Designing an antibody against a Colletotrichum heterokaryon incompatibility protein

The target is a heterokaryon incompatibility protein from the fungus Colletotrichum, or possibly one domain of it.

Target sequence: MEASYEYTSLPHSRATRLIRLYSDANKDAPLGCELREVSVDEPLPPYVALSYTWNGEEPSVKLKISASAGDDPAVTRILLITPNYAAALNVLRNSELVRQHELWVDAICINQACKDEKGAQVVMMATIYKEAEDVLIWLGSEWAPKT

The starting binder is an antibody Fv: VH: EVQLQQSGPELVKPGASVKMSCKASGYTFTYYYMHWVKQKPGQGLEWIGYIDPKTGDTKYNEKFKGKATLTSDKSSSTAYMELSSLTSEDSAVYYCARGLPFRYWGQGTLVTVSA VL: DIVMTQSPATLSVTPGDRVSLSCRASQSVDFELHWYRQKSHESPRLLIKYTNLLSSGIPSRFSGSGSGSDFTLSINSVEPEDVGVYYCQNTFGGSYTFGSGTKLEIK

A model of the two together, with the target as the first chain:
Amino acid sequence: MEASYEYTSLPHSRATRLIRLYSDANKDAPLGCELREVSVDEPLPPYVALSYTWNGEEPSVKLKISASAGDDPAVTRILLITPNYAAALNVLRNSELVRQHELWVDAICINQACKDEKGAQVVMMATIYKEAEDVLIWLGSEWAPKT
Amino acid sequence: EVQLQQSGPELVKPGASVKMSCKASGYTFTYYYMHWVKQKPGQGLEWIGYIDPKTGDTKYNEKFKGKATLTSDKSSSTAYMELSSLTSEDSAVYYCARGLPFRYWGQGTLVTVSA
Amino acid sequence: DIVMTQSPATLSVTPGDRVSLSCRASQSVDFELHWYRQKSHESPRLLIKYTNLLSSGIPSRFSGSGSGSDFTLSINSVEPEDVGVYYCQNTFGGSYTFGSGTKLEIK
């Protein structure tokens, strides 16, 4: 049973979300992740911020979001992402980088349907990138470290 | 300030076992894997394995399976490595390092295996 | 296993020289390549992470470049404190293999 993933409200303006991307040896397996709230005012797990310069695509690829405590485990929650983001995540999901780091991706970590949250998170982006262990840029077919 | 404080040098006999420690401070212990690295005198660096302190999950370099055992204790923020069936080939400095990447290293524990 | 080959084994230079240290992987490691320097009787120190990202507190005279299987550490003006052994390390695919090292000496 699939249903759209529904974001819960962030508790305050200095909170954001991080993802832990699941690995899978089968490159055709559906993408999946765990999504959790964090505060930049508390100790942060190591995370890498992802960025890309490619655009124009509509969200169409399914990303499974793991159930939180209290969720019905019979329901799979789905967030749609663009094919470009799906390609980027598929390249990363088996790397040691994502095995040992969480990720920040604006398309996933920000509730894009909520104008108020989106506005607050845009203000936070400088801090989010500053606190990231690294920033990686997706070049359409490969990742590159920020220079 | 992040620090990794390793236990002191060990002088041990062939065939024995030794267990060394790496006490972490200045960060959330369960947020980072702990890696272990071997360096024989005058030689290069050799990765031994890691432990995820959050779950206890480990991964080893095949060369060290059966030789090294990695554990950790969340309550004391301490990672441990035990080396078994010691031979002279195990005489080395052993480092713990917080990964990934290995930005913070312990000072090393010298193990000397001598008859 | 991914084999990391470093060259040269030893590099003797004069202060102020620009130097390049080579690291070659036996297969592509994408961008997951890191550089360390180990001074005598010290623990290794991270210099460059993920091919070209300067680690915090490392002087800007150090830089990294390359991709896939061929990587370079550059020092644009060597200083006497740069003496030590330089190791590359891949972390691709669960490999954590170090190169054999390049010893940098002041002539």

The site on the target takes in a loop from Pro43 to Pro46, a mostly helical stretch from Val91 to His101, a strand region from Glu133 to Leu136, and the tail from Trp143 to Thr147. Numbering is sequential along each chain, not by an antibody scheme. The structures and binding effects described here may be plausible, but all are computed rather than measured. Each trial alters the best design so far, called the parent, and is compared with it.

Should I prioritize arginine in place of heavy-chain His35 when choosing which binders to make? No, predicted binding falls sharply. The histidine only grazes target Gln100, yet with arginine the antibody cannot be placed reliably on the target. So slight a contact does not explain the loss, though a long, charged side chain may fit poorly within the antibody here.

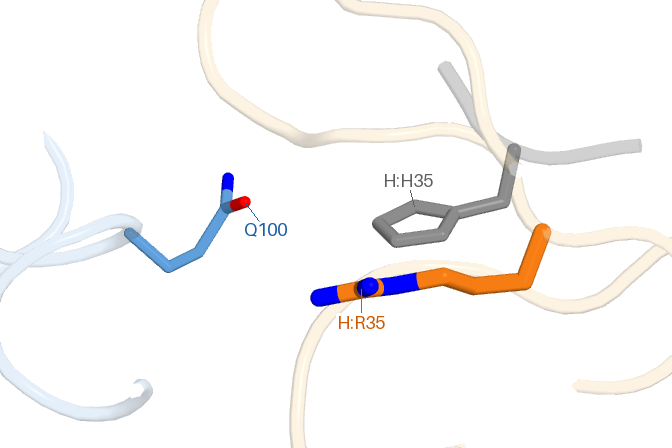
Arginine in place of heavy-chain His35 near target Gln100, with the old side chain gray, the new one orange and the target blue. Each close-up shows one of several predicted models, with close polar atoms joined by dashes; the description keeps to bonds found in a majority of the models.

Would lysine in place of light-chain Glu32 hurt the binder's grip? Yes, it is expected to weaken binding greatly. The glutamate lightly touches target Ser95, Glu96 and Leu97, while the lysine variant yields no trustworthy complex. This spot seems to reject a charge reversal, even with an acidic target residue nearby.

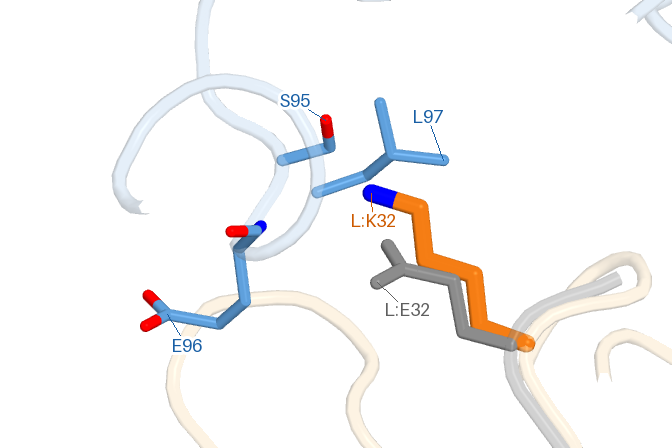
Lysine in place of light-chain Glu32, laid onto the parent's pose, with target Ser95, Glu96 and Leu97.

With asparagine in place of heavy-chain Tyr31, does the antibody bind less or more avidly than the parent? Far less avidly, by prediction. The tyrosine lies against target Pro43, Leu44, Pro45 and Pro46, and with asparagine the binding arrangement becomes uncertain. Aromatic rings pair well with prolines, and a small polar amide probably cannot cover that surface.

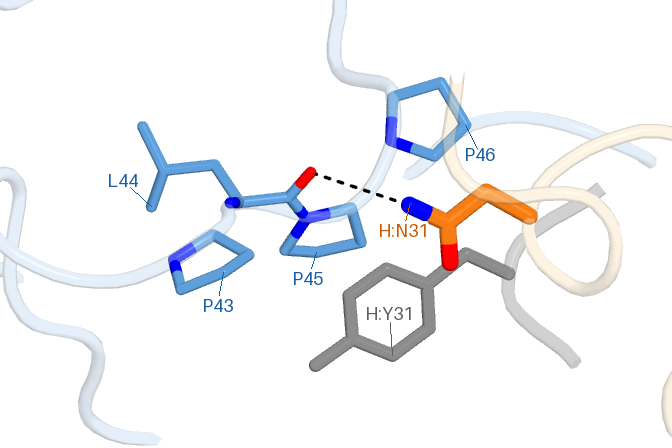
Asparagine in place of heavy-chain Tyr31, with target Pro43, Leu44, Pro45 and Pro46.

Does histidine in place of light-chain Leu53 improve binding, or is it a liability? It improves predicted binding and is carried forward. Leucine rests on target Pro145 and Lys146. Histidine packs against target Asp134, Leu136 and Lys146, and hydrogen-bonds to Asp134 and the Ala144 backbone, so its polar ring appears to tie strand and tail together. Light-chain Asn52 and Leu54 also gain backbone-to-backbone hydrogen bonds with target Lys146.

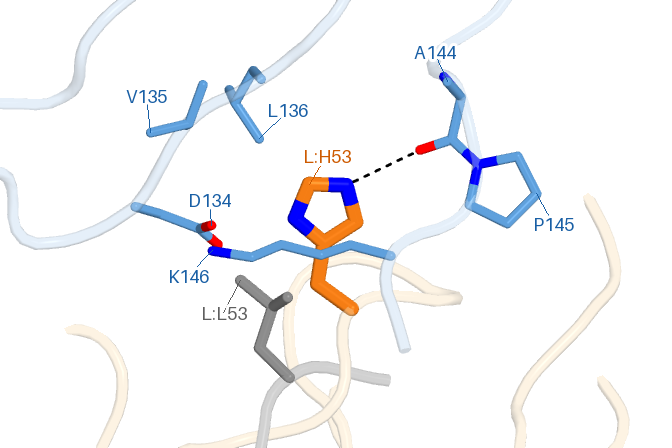
Histidine in place of light-chain Leu53, with target Asp134 to Leu136 and Ala144 to Lys146.

Is binding better with valine in place of light-chain Thr91, or not? Better, the prediction says, and valine joins the parent. Threonine hardly reaches target Glu96, whereas valine packs against it, and light-chain His53 picks up target Pro145. Trading a hydroxyl for a methyl may suit the nonpolar stem of the glutamate.

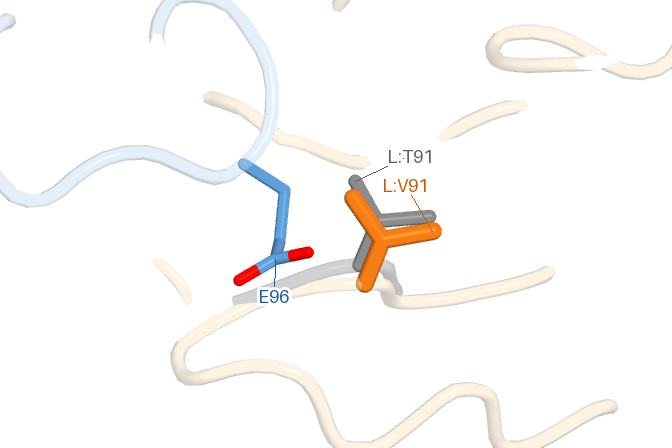
Valine in place of light-chain Thr91, with target Glu96.

Should I prioritize asparagine in place of light-chain Lys49? There is no particular reason to, as computed binding is about the same, and lysine stays. This framework lysine forms a salt bridge with target Asp134 and a hydrogen bond to the Glu133 backbone. Asparagine only hydrogen-bonds to Asp134, and heavy-chain Tyr32 and Leu100 lose hydrogen bonds. However, heavy-chain Arg103 gains a salt bridge and a hydrogen bond with target Glu133, which may compensate.

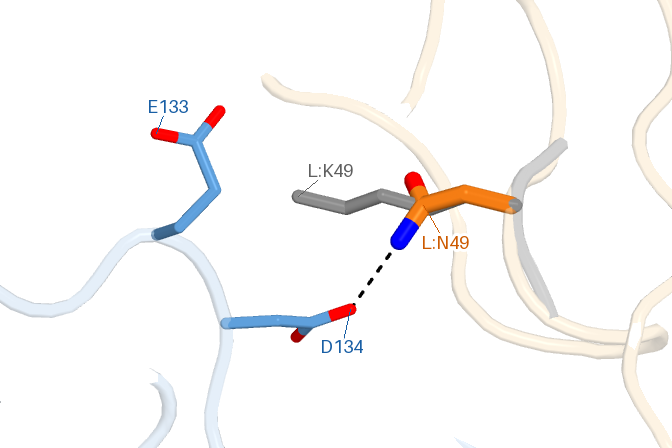
Asparagine in place of light-chain Lys49, with target Glu133 and Asp134.

Would tryptophan in place of light-chain Phe31, together with phenylalanine in place of light-chain Asn52, hurt the grip? Yes, modelled binding weakens. Tryptophan keeps target Leu92, Leu97 and Trp143 but trades Val91 and Ser95 for Leu136. Position 52 still touches target Pro145, but its backbone bond to Lys146 disappears, as does that of light-chain Leu54. A looser hold on the tail may be responsible, though neither change can be singled out.

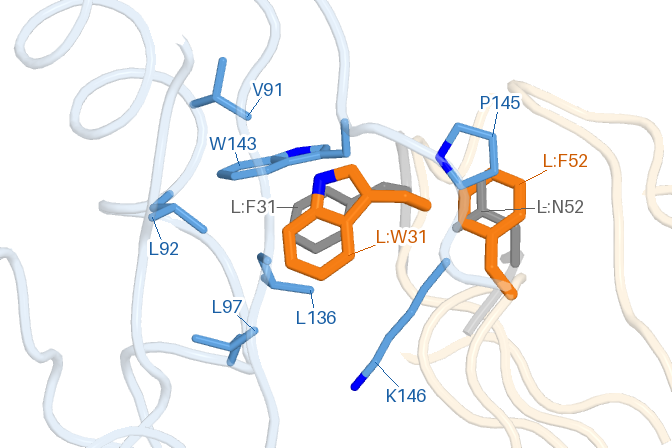
Tryptophan in place of light-chain Phe31 and phenylalanine in place of light-chain Asn52, with target Val91, Leu92, Leu97, Leu136, Trp143, Pro145 and Lys146.

With leucine back in place of light-chain His53, is binding less or more avid than the parent's? Less avid, as computed. Leucine touches target Asp134 and Pro145, but its side chain cannot make histidine's hydrogen bonds to Asp134 and Ala144. This supports the idea that polar contacts matter here.

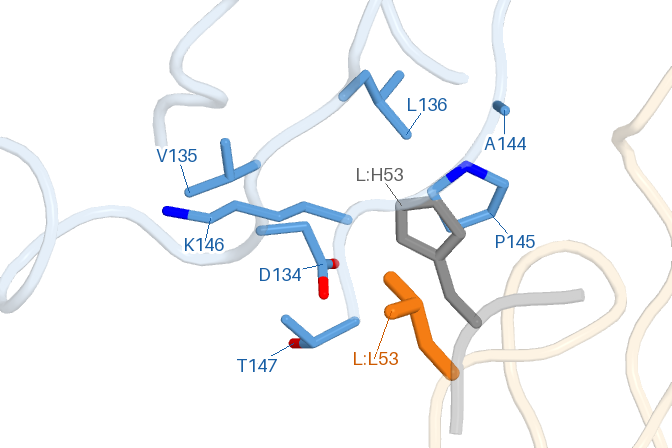
Leucine in place of light-chain His53, with target Asp134 to Leu136 and Ala144 to Thr147.

Does isoleucine in place of heavy-chain Tyr32 improve binding, or is it a liability? It is predicted to be a severe liability. Tyrosine spans target Pro46 and Glu133 and hydrogen-bonds to the latter, while the isoleucine variant has no dependable bound structure. Isoleucine presumably lacks both the reach and the hydroxyl for this job.

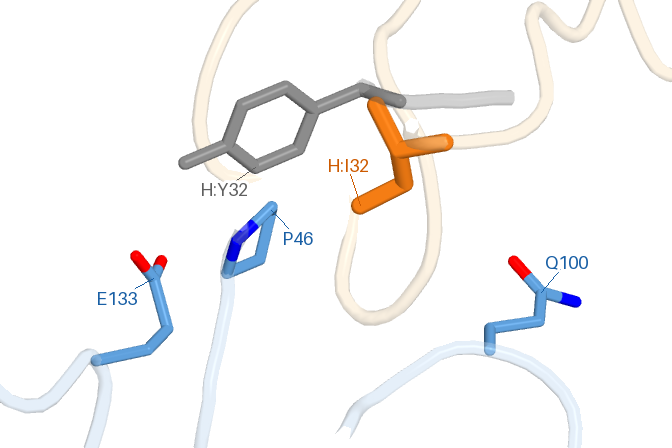
Isoleucine in place of heavy-chain Tyr32, with target Pro46, Gln100 and Glu133.

Is binding better with isoleucine in place of light-chain Tyr96, or not? No, it is predicted to be worse. Tyrosine leans on target Glu96 and hydrogen-bonds to both Glu96 and Gln100. Isoleucine makes no lasting contact, probably being too short and nonpolar to engage them.

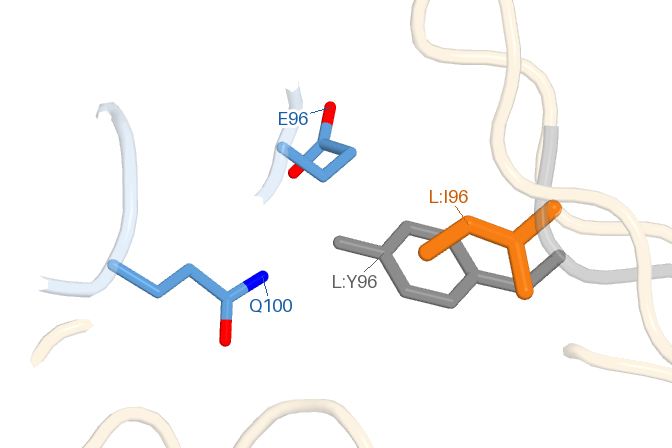
Isoleucine in place of light-chain Tyr96, with target Glu96 and Gln100.

Should tyrosine in place of light-chain Glu32 be a priority? No, expected binding falls. In this parent, the glutamate nestles against target Ser95 and Glu96 and hydrogen-bonds to the backbone of Glu96 and Leu97. Tyrosine merely touches Leu97, and light-chain Phe31 loses target Val91 and Leu92. Together with the lysine result, this suggests that the target backbone here suits a carboxylate that accepts hydrogen bonds.

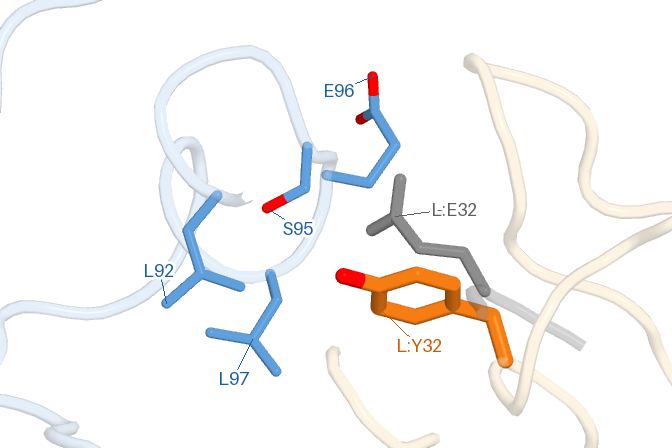
Tyrosine in place of light-chain Glu32, with target Leu92, Ser95, Glu96 and Leu97.

Would tyrosine in place of light-chain His53, plus tryptophan in place of light-chain Tyr96, hurt the grip? Yes, predicted binding is far weaker. The new tyrosine hydrogen-bonds to the backbone of target Ile137 and Ala144 but gives up Asp134. Tryptophan touches target Glu96 without the old hydrogen bonds to Glu96 and Gln100, and backbone pairing with target Lys146 is lost too. Either change, or both, could be the cause.

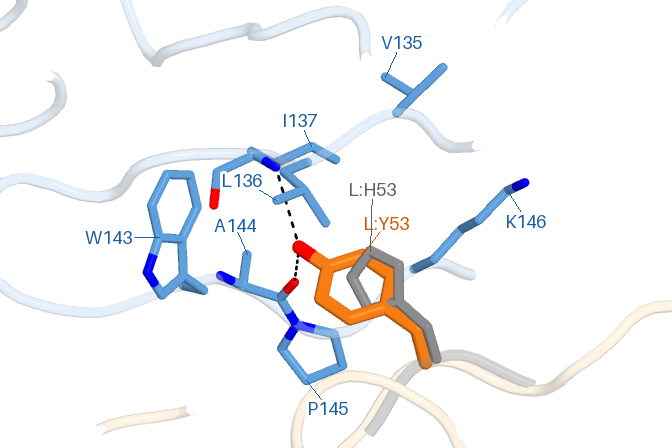
Tyrosine in place of light-chain His53, with target Val135 to Ile137 and Trp143 to Lys146.

With arginine in place of heavy-chain Tyr33 and valine in place of light-chain Phe92, does the antibody bind less or more avidly? More avidly, by prediction, and both changes are kept. Arginine preserves the tyrosine's contact with target Gln100 and adds a salt bridge to Glu96, although some contacts elsewhere lapse. Neither residue at light-chain position 92 touches the target consistently. The salt bridge is a plausible explanation, but the changes are not tested separately.

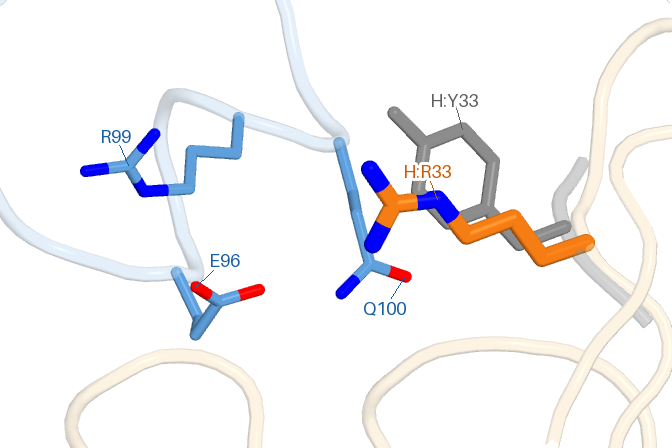
Arginine in place of heavy-chain Tyr33, with target Glu96, Arg99 and Gln100.

Does arginine in place of heavy-chain Leu100, with glutamine in place of light-chain Tyr96, improve binding, or is the pair a liability? It is a major liability in the modelling. Like leucine, arginine lies against target Glu96 and Gln100, but it bonds to the Glu96 backbone, whereas leucine's backbone bonds to Gln100. Glutamine loses the tyrosine's hydrogen bonds and finds no stable contact, and pairing with target Lys146 goes again. Losing the tyrosine may contribute, as the earlier isoleucine suggests, but each change's share is unknown.

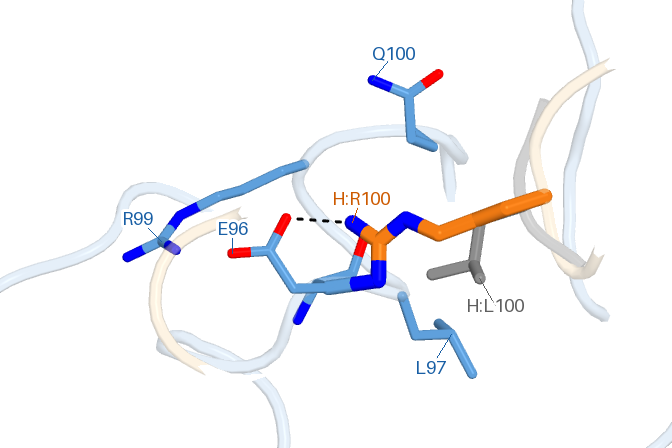
Arginine in place of heavy-chain Leu100, with target Glu96, Leu97, Arg99 and Gln100.

The best design overall carries heavy-chain Arg33 and light-chain His53, Val91 and Val92. It is predicted to bind far better than the starting antibody, with a confidently modelled interface.

Final sequence: VH: EVQLQQSGPELVKPGASVKMSCKASGYTFTYYRMHWVKQKPGQGLEWIGYIDPKTGDTKYNEKFKGKATLTSDKSSSTAYMELSSLTSEDSAVYYCARGLPFRYWGQGTLVTVSA VL: DIVMTQSPATLSVTPGDRVSLSCRASQSVDFELHWYRQKSHESPRLLIKYTNHLSSGIPSRFSGSGSGSDFTLSINSVEPEDVGVYYCQNVVGGSYTFGSGTKLEIK

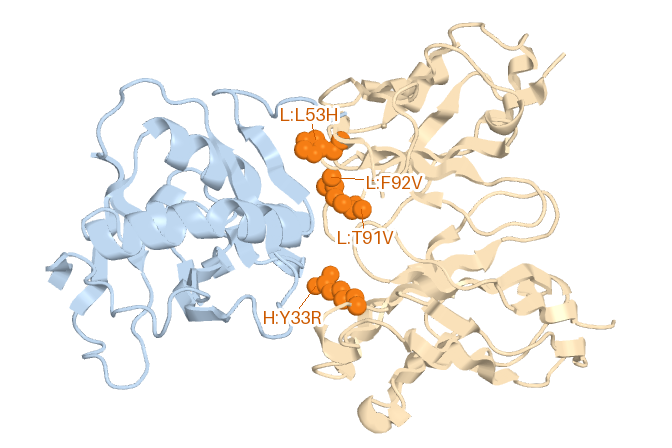
The whole final complex, with the target pale blue, the binder pale orange and the side chains that differ from the start as orange spheres.

What does this target want from a binder? At its proline-rich loop, the predictions favor aromatic rings: heavy-chain Tyr31 lying along the loop, and heavy-chain Tyr32 reaching across to target Glu133. Around target Glu96 and Gln100, they favor hydrogen bonds from light-chain Tyr96 and nonpolar packing from light-chain Val91 and heavy-chain Leu100. A positive charge from heavy-chain Arg33 also fits there, though it is tested only alongside light-chain Val92.

Next to that, the favored design has acidic light-chain Glu32 holding the target backbone, and light-chain Phe31 covering the hydrophobic patch at target Leu92, Leu97 and Trp143. At the strand and tail, the predictions favor the compact polar ring of light-chain His53, with its neighbors' backbones paired to target Lys146. Light-chain position 49 accepts either lysine or asparagine beside target Asp134.

The predictions argue against shrinking heavy-chain Tyr31, heavy-chain Tyr32 or light-chain Tyr96, replacing light-chain Glu32 with lysine or tyrosine, and putting arginine at heavy-chain position 35. Bulk alone does not appear to help, since both paired changes to larger aromatic rings lose backbone bonds to the target's tail and lower predicted binding.